Q: The target is a thioredoxin-dependent peroxiredoxin from Acidobacteriota.

Target sequence: MKVFMTVLLISGLFSFNIYAKSAKKGDPIPNFKVQADNGEFIELSKFKGKWVILYFYPKDDTSGCTKEAITFSELKKEFEKVNAIVFGINKDNLESHRKFKKKHNITIPLLYDKTGEVSKFFGVKSLFGMCRRDTILINPEGKIEKIYRSVNPEGNPKEILEYIKKKSKGE

Starting minibinder: QEELSRPEFLEQVRDILFSIYDEAEKRGEDVEKVEEVMELVERLAKEGNREAVKKVFEAFLENF

Co-folded model of the target and the binder:
Amino acid sequence: MKVFMTVLLISGLFSFNIYAKSAKKGDPIPNFKVQADNGEFIELSKFKGKWVILYFYPKDDTSGCTKEAITFSELKKEFEKVNAIVFGINKDNLESHRKFKKKHNITIPLLYDKTGEVSKFFGVKSLFGMCRRDTILINPEGKIEKIYRSVNPEGNPKEILEYIKKKSKGE
Amino acid sequence: QEELSRPEFLEQVRDILFSIYDEAEKRGEDVEKVEEVMELVERLAKEGNREAVKKVFEAFLENF
């Protein structure tokens, strides 16, 4: 009798602890439903067949964040050529995102991590409501391919594009 | 006081604390002290007490 109850408790703890471990290469992503600047919800696990670039950035309308968003926007067609889609994400609300996009003509979707659950899953540190500048590359199988921590805002977009190009060539 | 109310103040505190955390983690060192400081300054900032954020942060840096 006691052995049966012990097995049930262990099984419950195992299932509950799946999200306690740090996200790493090869892990499937949960189907996060995250609201975009246009008001629509994006299901992050529903882009199988495409590379997904999820770039976390601290705050809308700051110099580094502006350069990063502009660089990704300028490279949008190059990412499309390699079957990749780009999302920016932080904890600023939809009104902030819309103003930021309009002011700087940013063309990539910006996501609202309202509860912080997406940043927490990927181990993206946050302080004062501002995320660390980390980029998550998700492969066409819906699994984490690579996590870039504390990235350079001007250099990271090109770095990711070159990585995808090499993987597409089998390098 | 005017310096403390600028958005650059909290951004600078964040960037330095993240850098310290990242270096400690990379070296396999204990990150509990920096995590405790991050939690404390987060609470103080939410209370609007940026003077205390500055004092806690500076004290941590002096003992770092």

A: The structures and binding effects here are all model predictions, and experiments might show something different.

Q: Round 1 makes Asp22Trp in the binder's first helix, where the aspartate forms a salt bridge with target Arg132. What happens?

A: The variant is a poorer predicted binder and has no reliable pose. A bulky indole probably suits this polar spot badly. The starting design remains the baseline.

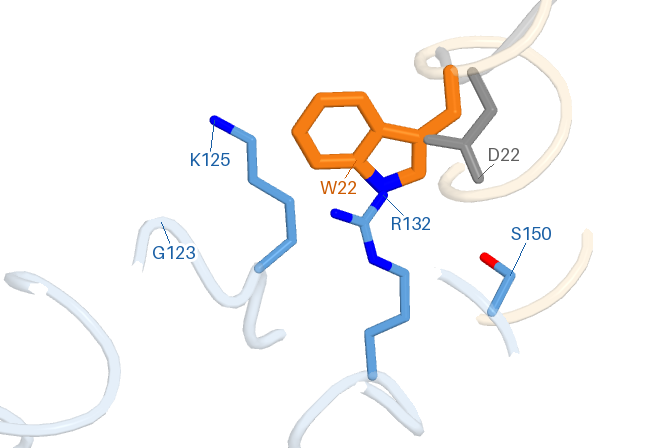
Asp22Trp on the baseline pose near target Lys125, Arg132 and Ser150, with the old side chain gray, the new one orange and target residues blue. These views use one predicted model apiece and draw its polar contacts as dashes; some don't hold up in repeat predictions, and the text doesn't count them.

Q: Round 2 is Ala45Phe, in helix 2. The alanine rests against target Phe128.

A: Predicted affinity rises, and this becomes the baseline. Phe45 meets the same target ring, probably covering more of it than a methyl group can. That seems to outweigh two lost contacts, binder Arg14 with Phe128 and binder Met38 with target Leu127.

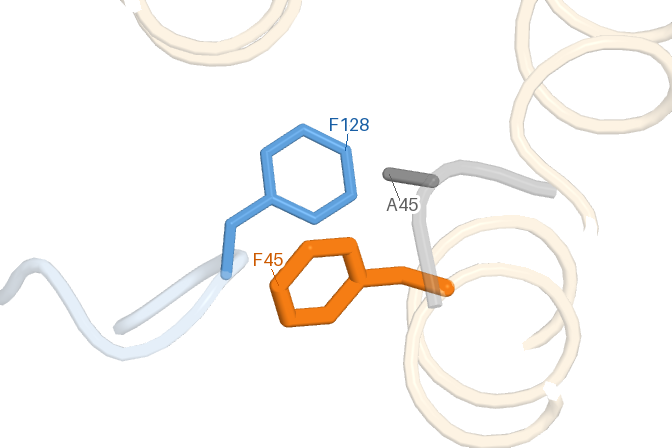
Ala45Phe beside target Phe128.

Q: What about Glu11Arg+Phe18Ala in round 3? In helix 1, Glu11 touches target Met130, while Phe18 lies across target Lys125, Ser126, Leu127 and Arg132.

A: The pair is expected to hurt and is dropped. The binder adopts a different pose, where Arg11 has no lasting contact and Ala18 only grazes target Lys59, Thr62 and Met130. Losing the broad aromatic contact is a plausible cause, though the two effects cannot be separated.

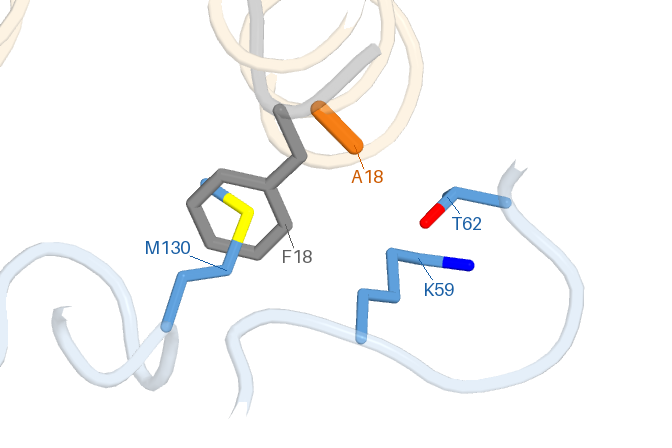
Phe18Ala near target Lys59, Thr62 and Met130, with the old binder laid onto the new pose.

Q: Round 4 tries Glu42Phe. This helix 2 glutamate hydrogen-bonds to the backbone of target Phe128.

A: Predicted affinity falls sharply, and no trustworthy pose emerges. Phenylalanine cannot make that bond, so it may leave a polar backbone group covered but unpartnered. Glu42 stays.

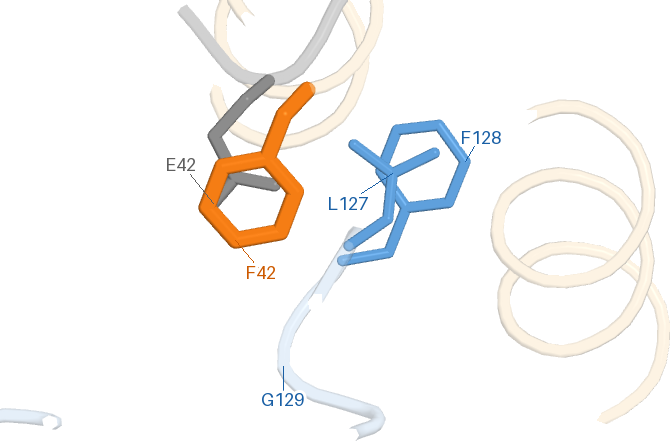
Glu42Phe on the baseline pose, near target Leu127, Phe128 and Gly129.

Q: Round 5 combines Tyr21Glu+Glu42Leu. Tyr21, in helix 1, leans on target Lys125, and Glu42 has its backbone bond.

A: This is predicted to be strongly deleterious, with no dependable pose, so the baseline holds. Leucine cannot supply the hydrogen bond, and glutamate offers the lysine a charge but no ring to lie against. Either loss could matter.

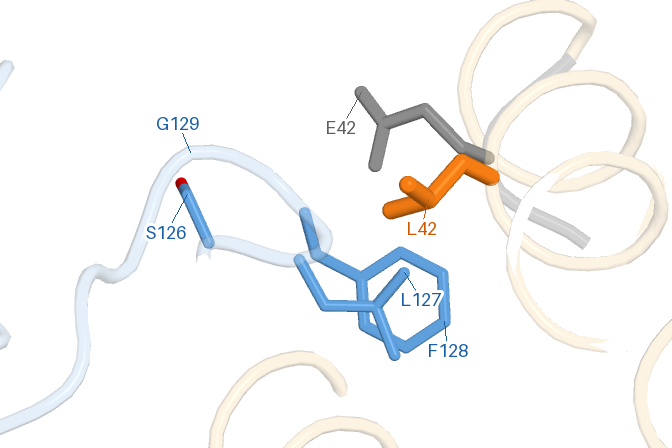
Glu42Leu on the baseline pose, beside target residues Ser126 to Gly129.

Q: In round 6, Glu11Val+Asp22Thr replaces the acids that touch target Met130 and Arg132, respectively. How does it fare?

A: It is a far better predicted binder and the new baseline. Val11 has no consistent contact, while Thr22 hydrogen-bonds to Arg132 and sits against target Ser150. Binder Glu25 now forms a salt bridge with Arg132, and binder Phe18 reaches target Cys131. A compact polar residue seems to fit position 22 where tryptophan does not, but neither mutation can take the credit alone.

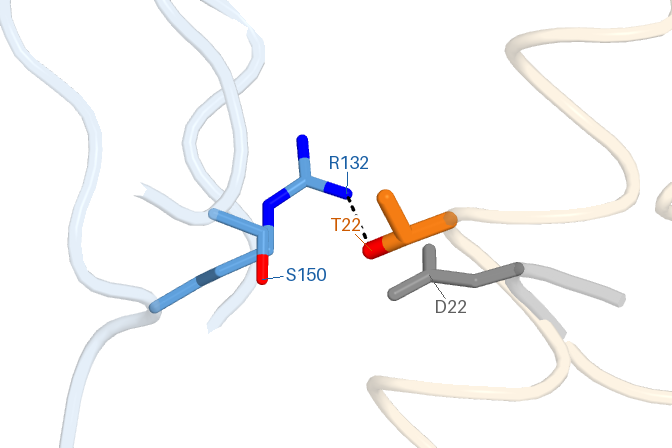
Asp22Thr with target Arg132 and Ser150.

Q: Round 7 is Glu42Gln, again at the residue bonded to the target's Phe128 backbone.

A: It is predicted to be neutral and is not kept. Gln42 preserves the bond, although binder Thr22 loses touch with target Ser150. This suggests that hydrogen bonding matters more than charge at position 42.

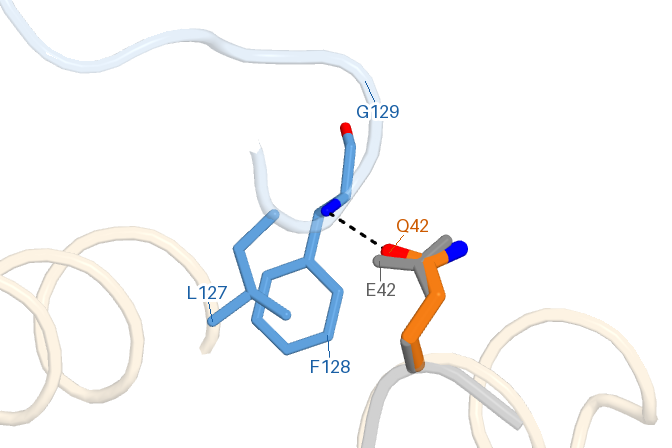
Glu42Gln next to target Leu127, Phe128 and Gly129.

Q: Round 8 makes Glu25Asp+Glu35Gln. Both glutamates form salt bridges, Glu25 from helix 1 to target Arg132 and Glu35 from helix 2 to target Lys125.

A: Together they are expected to reduce affinity greatly, and the pose becomes uncertain. Shortening one acid and neutralizing the other may weaken both bridges at once. The baseline is unchanged.

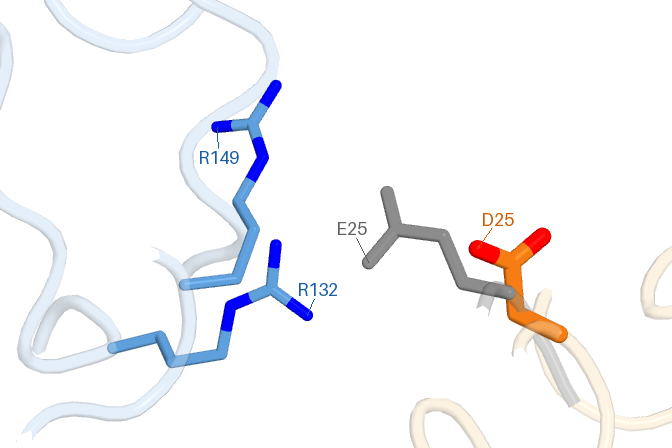
Glu25Asp on the baseline pose, near target Arg132 and Arg149.

Q: And Val13Pro+Glu42Phe in round 9? Val13, in helix 1, contacts target Phe128, whose backbone bonds to Glu42.

A: The result is a much poorer predicted binder without a credible pose, and it is discarded. Proline tends to disrupt helices, but Glu42Phe is already very damaging alone, so the proline's share is unknown.

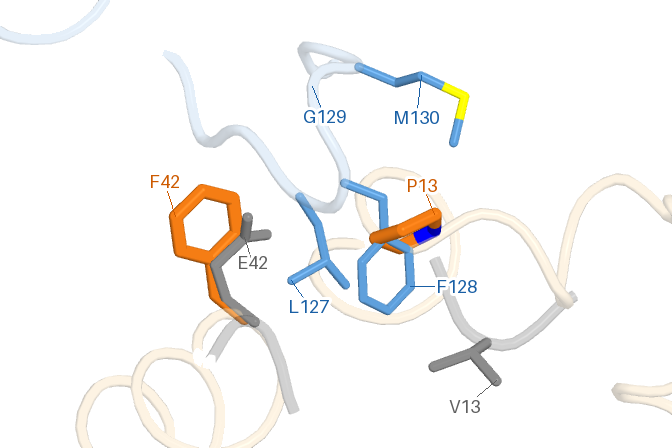
Val13Pro+Glu42Phe on the baseline pose, beside target residues Leu127 to Met130.

Q: Round 10 tests Lys26Arg in helix 1, where the lysine just brushes target Arg149.

A: Predicted affinity hardly moves, so Lys26 stays. The arginine hydrogen-bonds to the backbone of Arg149, but a bond at the rim may do little more than replace one to water.

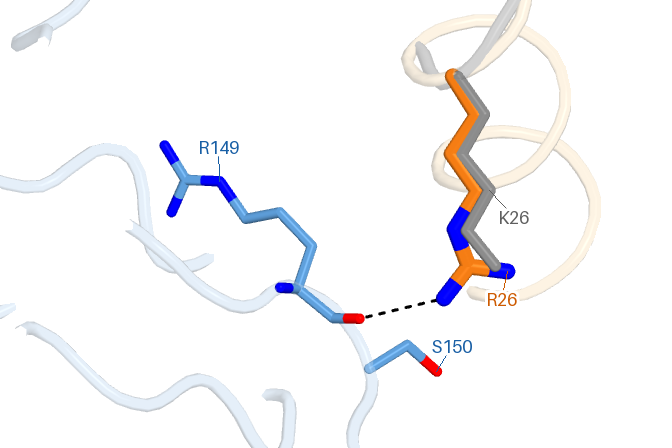
Lys26Arg near target Arg149 and Ser150, with the old binder laid onto the new pose.

Q: Round 11 pairs Phe18Met+Glu42Ala. Phe18 now spans target Lys125, Ser126, Leu127, Cys131 and Arg132, and Glu42 still bonds to the Phe128 backbone.

A: Predicted affinity falls, and the pair is set aside. Met18 keeps Lys125, Ser126 and Arg132 but loses the others, while Ala42 scarcely reaches Leu127 and Phe128. Binder Thr22 also leaves target Ser150. Binder Arg14 gains contact with Phe128 and bonds to the target backbone at Met130 and Cys131, apparently too little to compensate.

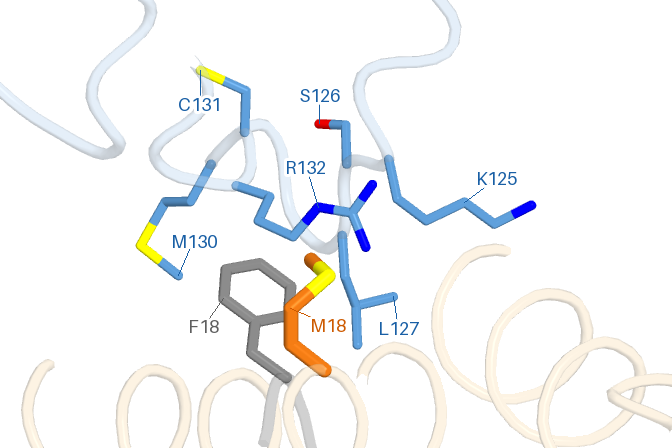
Phe18Met among target Lys125, Ser126, Leu127, Met130, Cys131 and Arg132.

Q: Round 12 is Glu42Pro+Phe45Lys, changing the helix 2 residues that meet the backbone and side chain of target Phe128.

A: That is expected to hurt badly, and no convincing pose is found. Proline removes the hydrogen bond and may bend the helix, while lysine puts a charge beside a hydrophobic ring. Neither is carried forward.

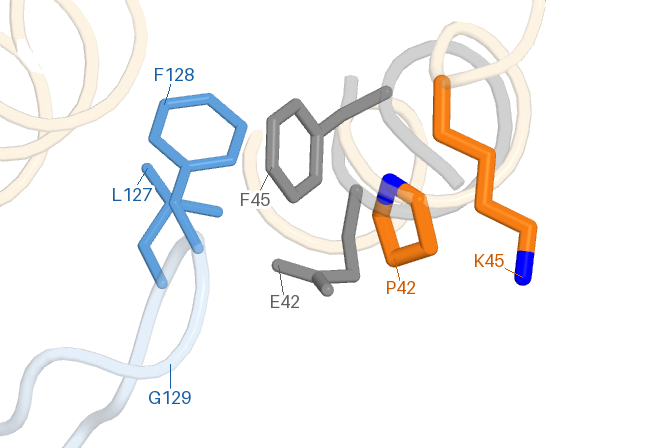
Glu42Pro+Phe45Lys on the baseline pose, near target Leu127, Phe128 and Gly129.

Q: What does Val41Glu+Phe45Leu do in round 13? In helix 2, Val41 touches target Leu127 and Phe128, and Phe45 touches Phe128.

A: Predicted affinity drops steeply, so the baseline stands. The pose shifts, with both new residues still against Phe128, but Glu41 loses Leu127, which binder Met38 now contacts. A carboxylate on this greasy patch is probably costly, and leucine may cover less than phenylalanine.

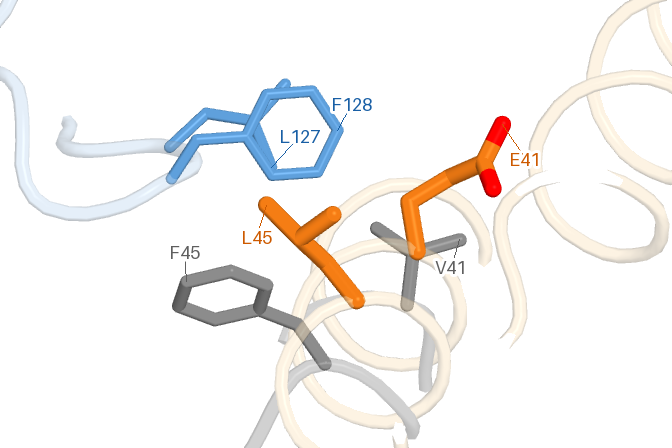
Val41Glu+Phe45Leu against target Leu127 and Phe128.

Q: Round 14 makes Glu25Gln alone, at the salt bridge to target Arg132.

A: It is predicted to be deleterious and is not adopted. Gln25 still hydrogen-bonds to the arginine, so the missing negative charge is the likely cost in this pose.

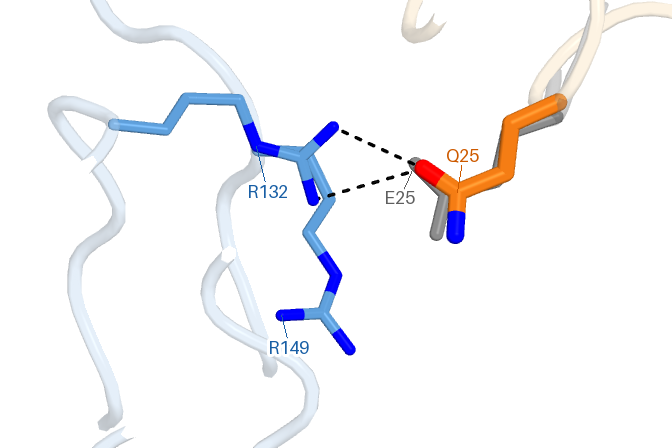
Glu25Gln near target Arg132 and Arg149.

Q: Round 15 brings Leu10Met+Tyr21Phe, both in helix 1. Leu10 rests on target Phe128, and Tyr21 both packs against and hydrogen-bonds to target Lys125.

A: The pair is predicted to be neutral, leaving the baseline in place. Met10 keeps the Phe128 contact, and Phe21 lies against Lys125 and target Arg132. The tyrosine's hydroxyl appears dispensable when the ring remains.

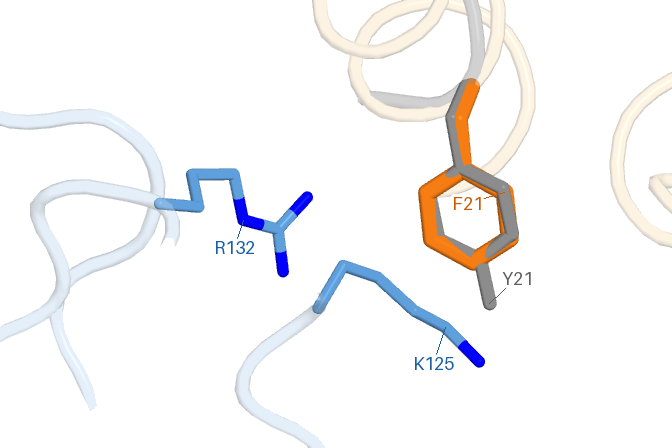
Tyr21Phe with target Lys125 and Arg132.

Q: Round 16 is Arg14Ser+Glu42Asp. Arg14, in helix 1, contacts target Leu127 and Met130, and Glu42 bonds to the Phe128 backbone.

A: This is expected to enhance affinity greatly and becomes the baseline. Ser14 touches only Leu127, while Asp42 keeps the backbone bond and also meets Leu127. The pose shifts, bringing binder Pro7 against target Lys59 and letting binder Glu8 hydrogen-bond to the side chain and backbone of target Ser63. The salt bridges from Glu25 and Glu35 disappear, as does Phe18's contact with target Cys131. Shorter side chains may let the binder settle into a better fit, though neither mutation is tested alone.

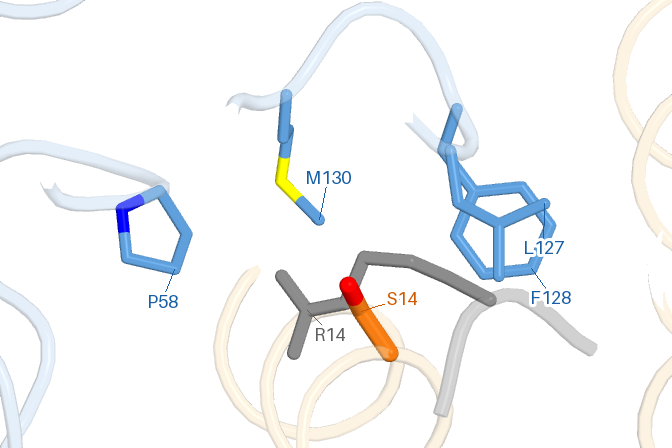
Arg14Ser near target Pro58, Leu127, Phe128 and Met130.

Q: Round 17 returns to Lys26Arg. In this baseline, the lysine makes no persistent contact with the target.

A: Predicted affinity is about the same, and the mutation is left out. Arg26 again bonds to the backbone of target Arg149, which again seems to add little.

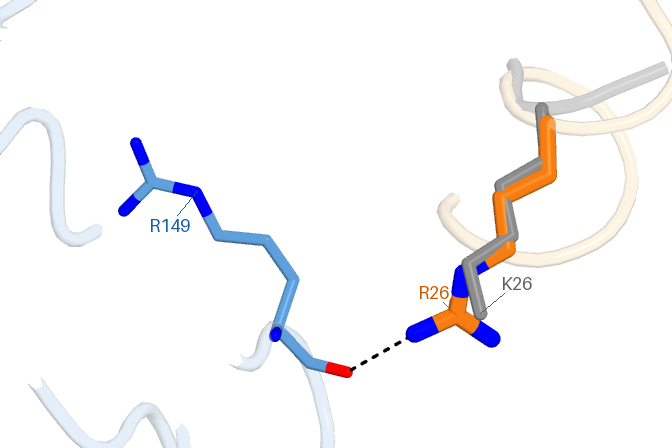
Lys26Arg beside target Arg149.

Q: Which design comes out best overall?

A: The one from round 16, carrying Glu11Val+Arg14Ser+Asp22Thr+Glu42Asp+Ala45Phe. It is a far better predicted binder than the start, with a confidently modelled interface.

Its sequence: QEELSRPEFLVQVSDILFSIYTEAEKRGEDVEKVEEVMELVDRLFKEGNREAVKKVFEAFLENF

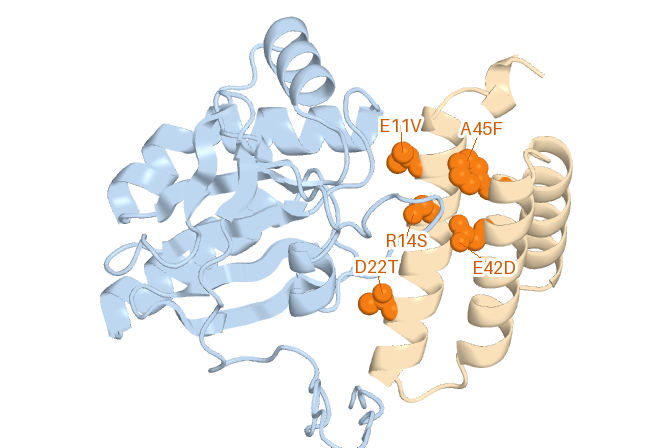
The final complex, with the target pale blue, the binder pale orange and side chains that differ from the start as orange spheres.

Q: What does this target want from a binder?

A: The predictions favor a hydrophobic cradle for the target's Leu127 and Phe128, built from binder Leu10, Val13, Met38, Val41 and Phe45, with an aromatic ring preferred over alanine at 45. Position 42 needs a polar side chain that can bond to the Phe128 backbone, as Asp, Glu and Gln do. Aromatic rings suit positions 18 and 21, beside target Lys125.

Small polar residues at 14 and 22 accompany the largest predicted gains, each with a partner mutation. In the final pose, binder Val11 packs against target Pro58, Thr62 and Met130, Glu8 bonds to target Ser63, and Asp15 pairs with target Arg133. Glu25's charge appears useful while it bridges to target Arg132, but the best design does without that bridge.

The predictions argue against nonpolar residues at 42 and tryptophan at 22. On the weaker evidence of paired mutations, they also disfavor charges at 41 or 45, prolines within the helices and removing the ring at 18 or 21.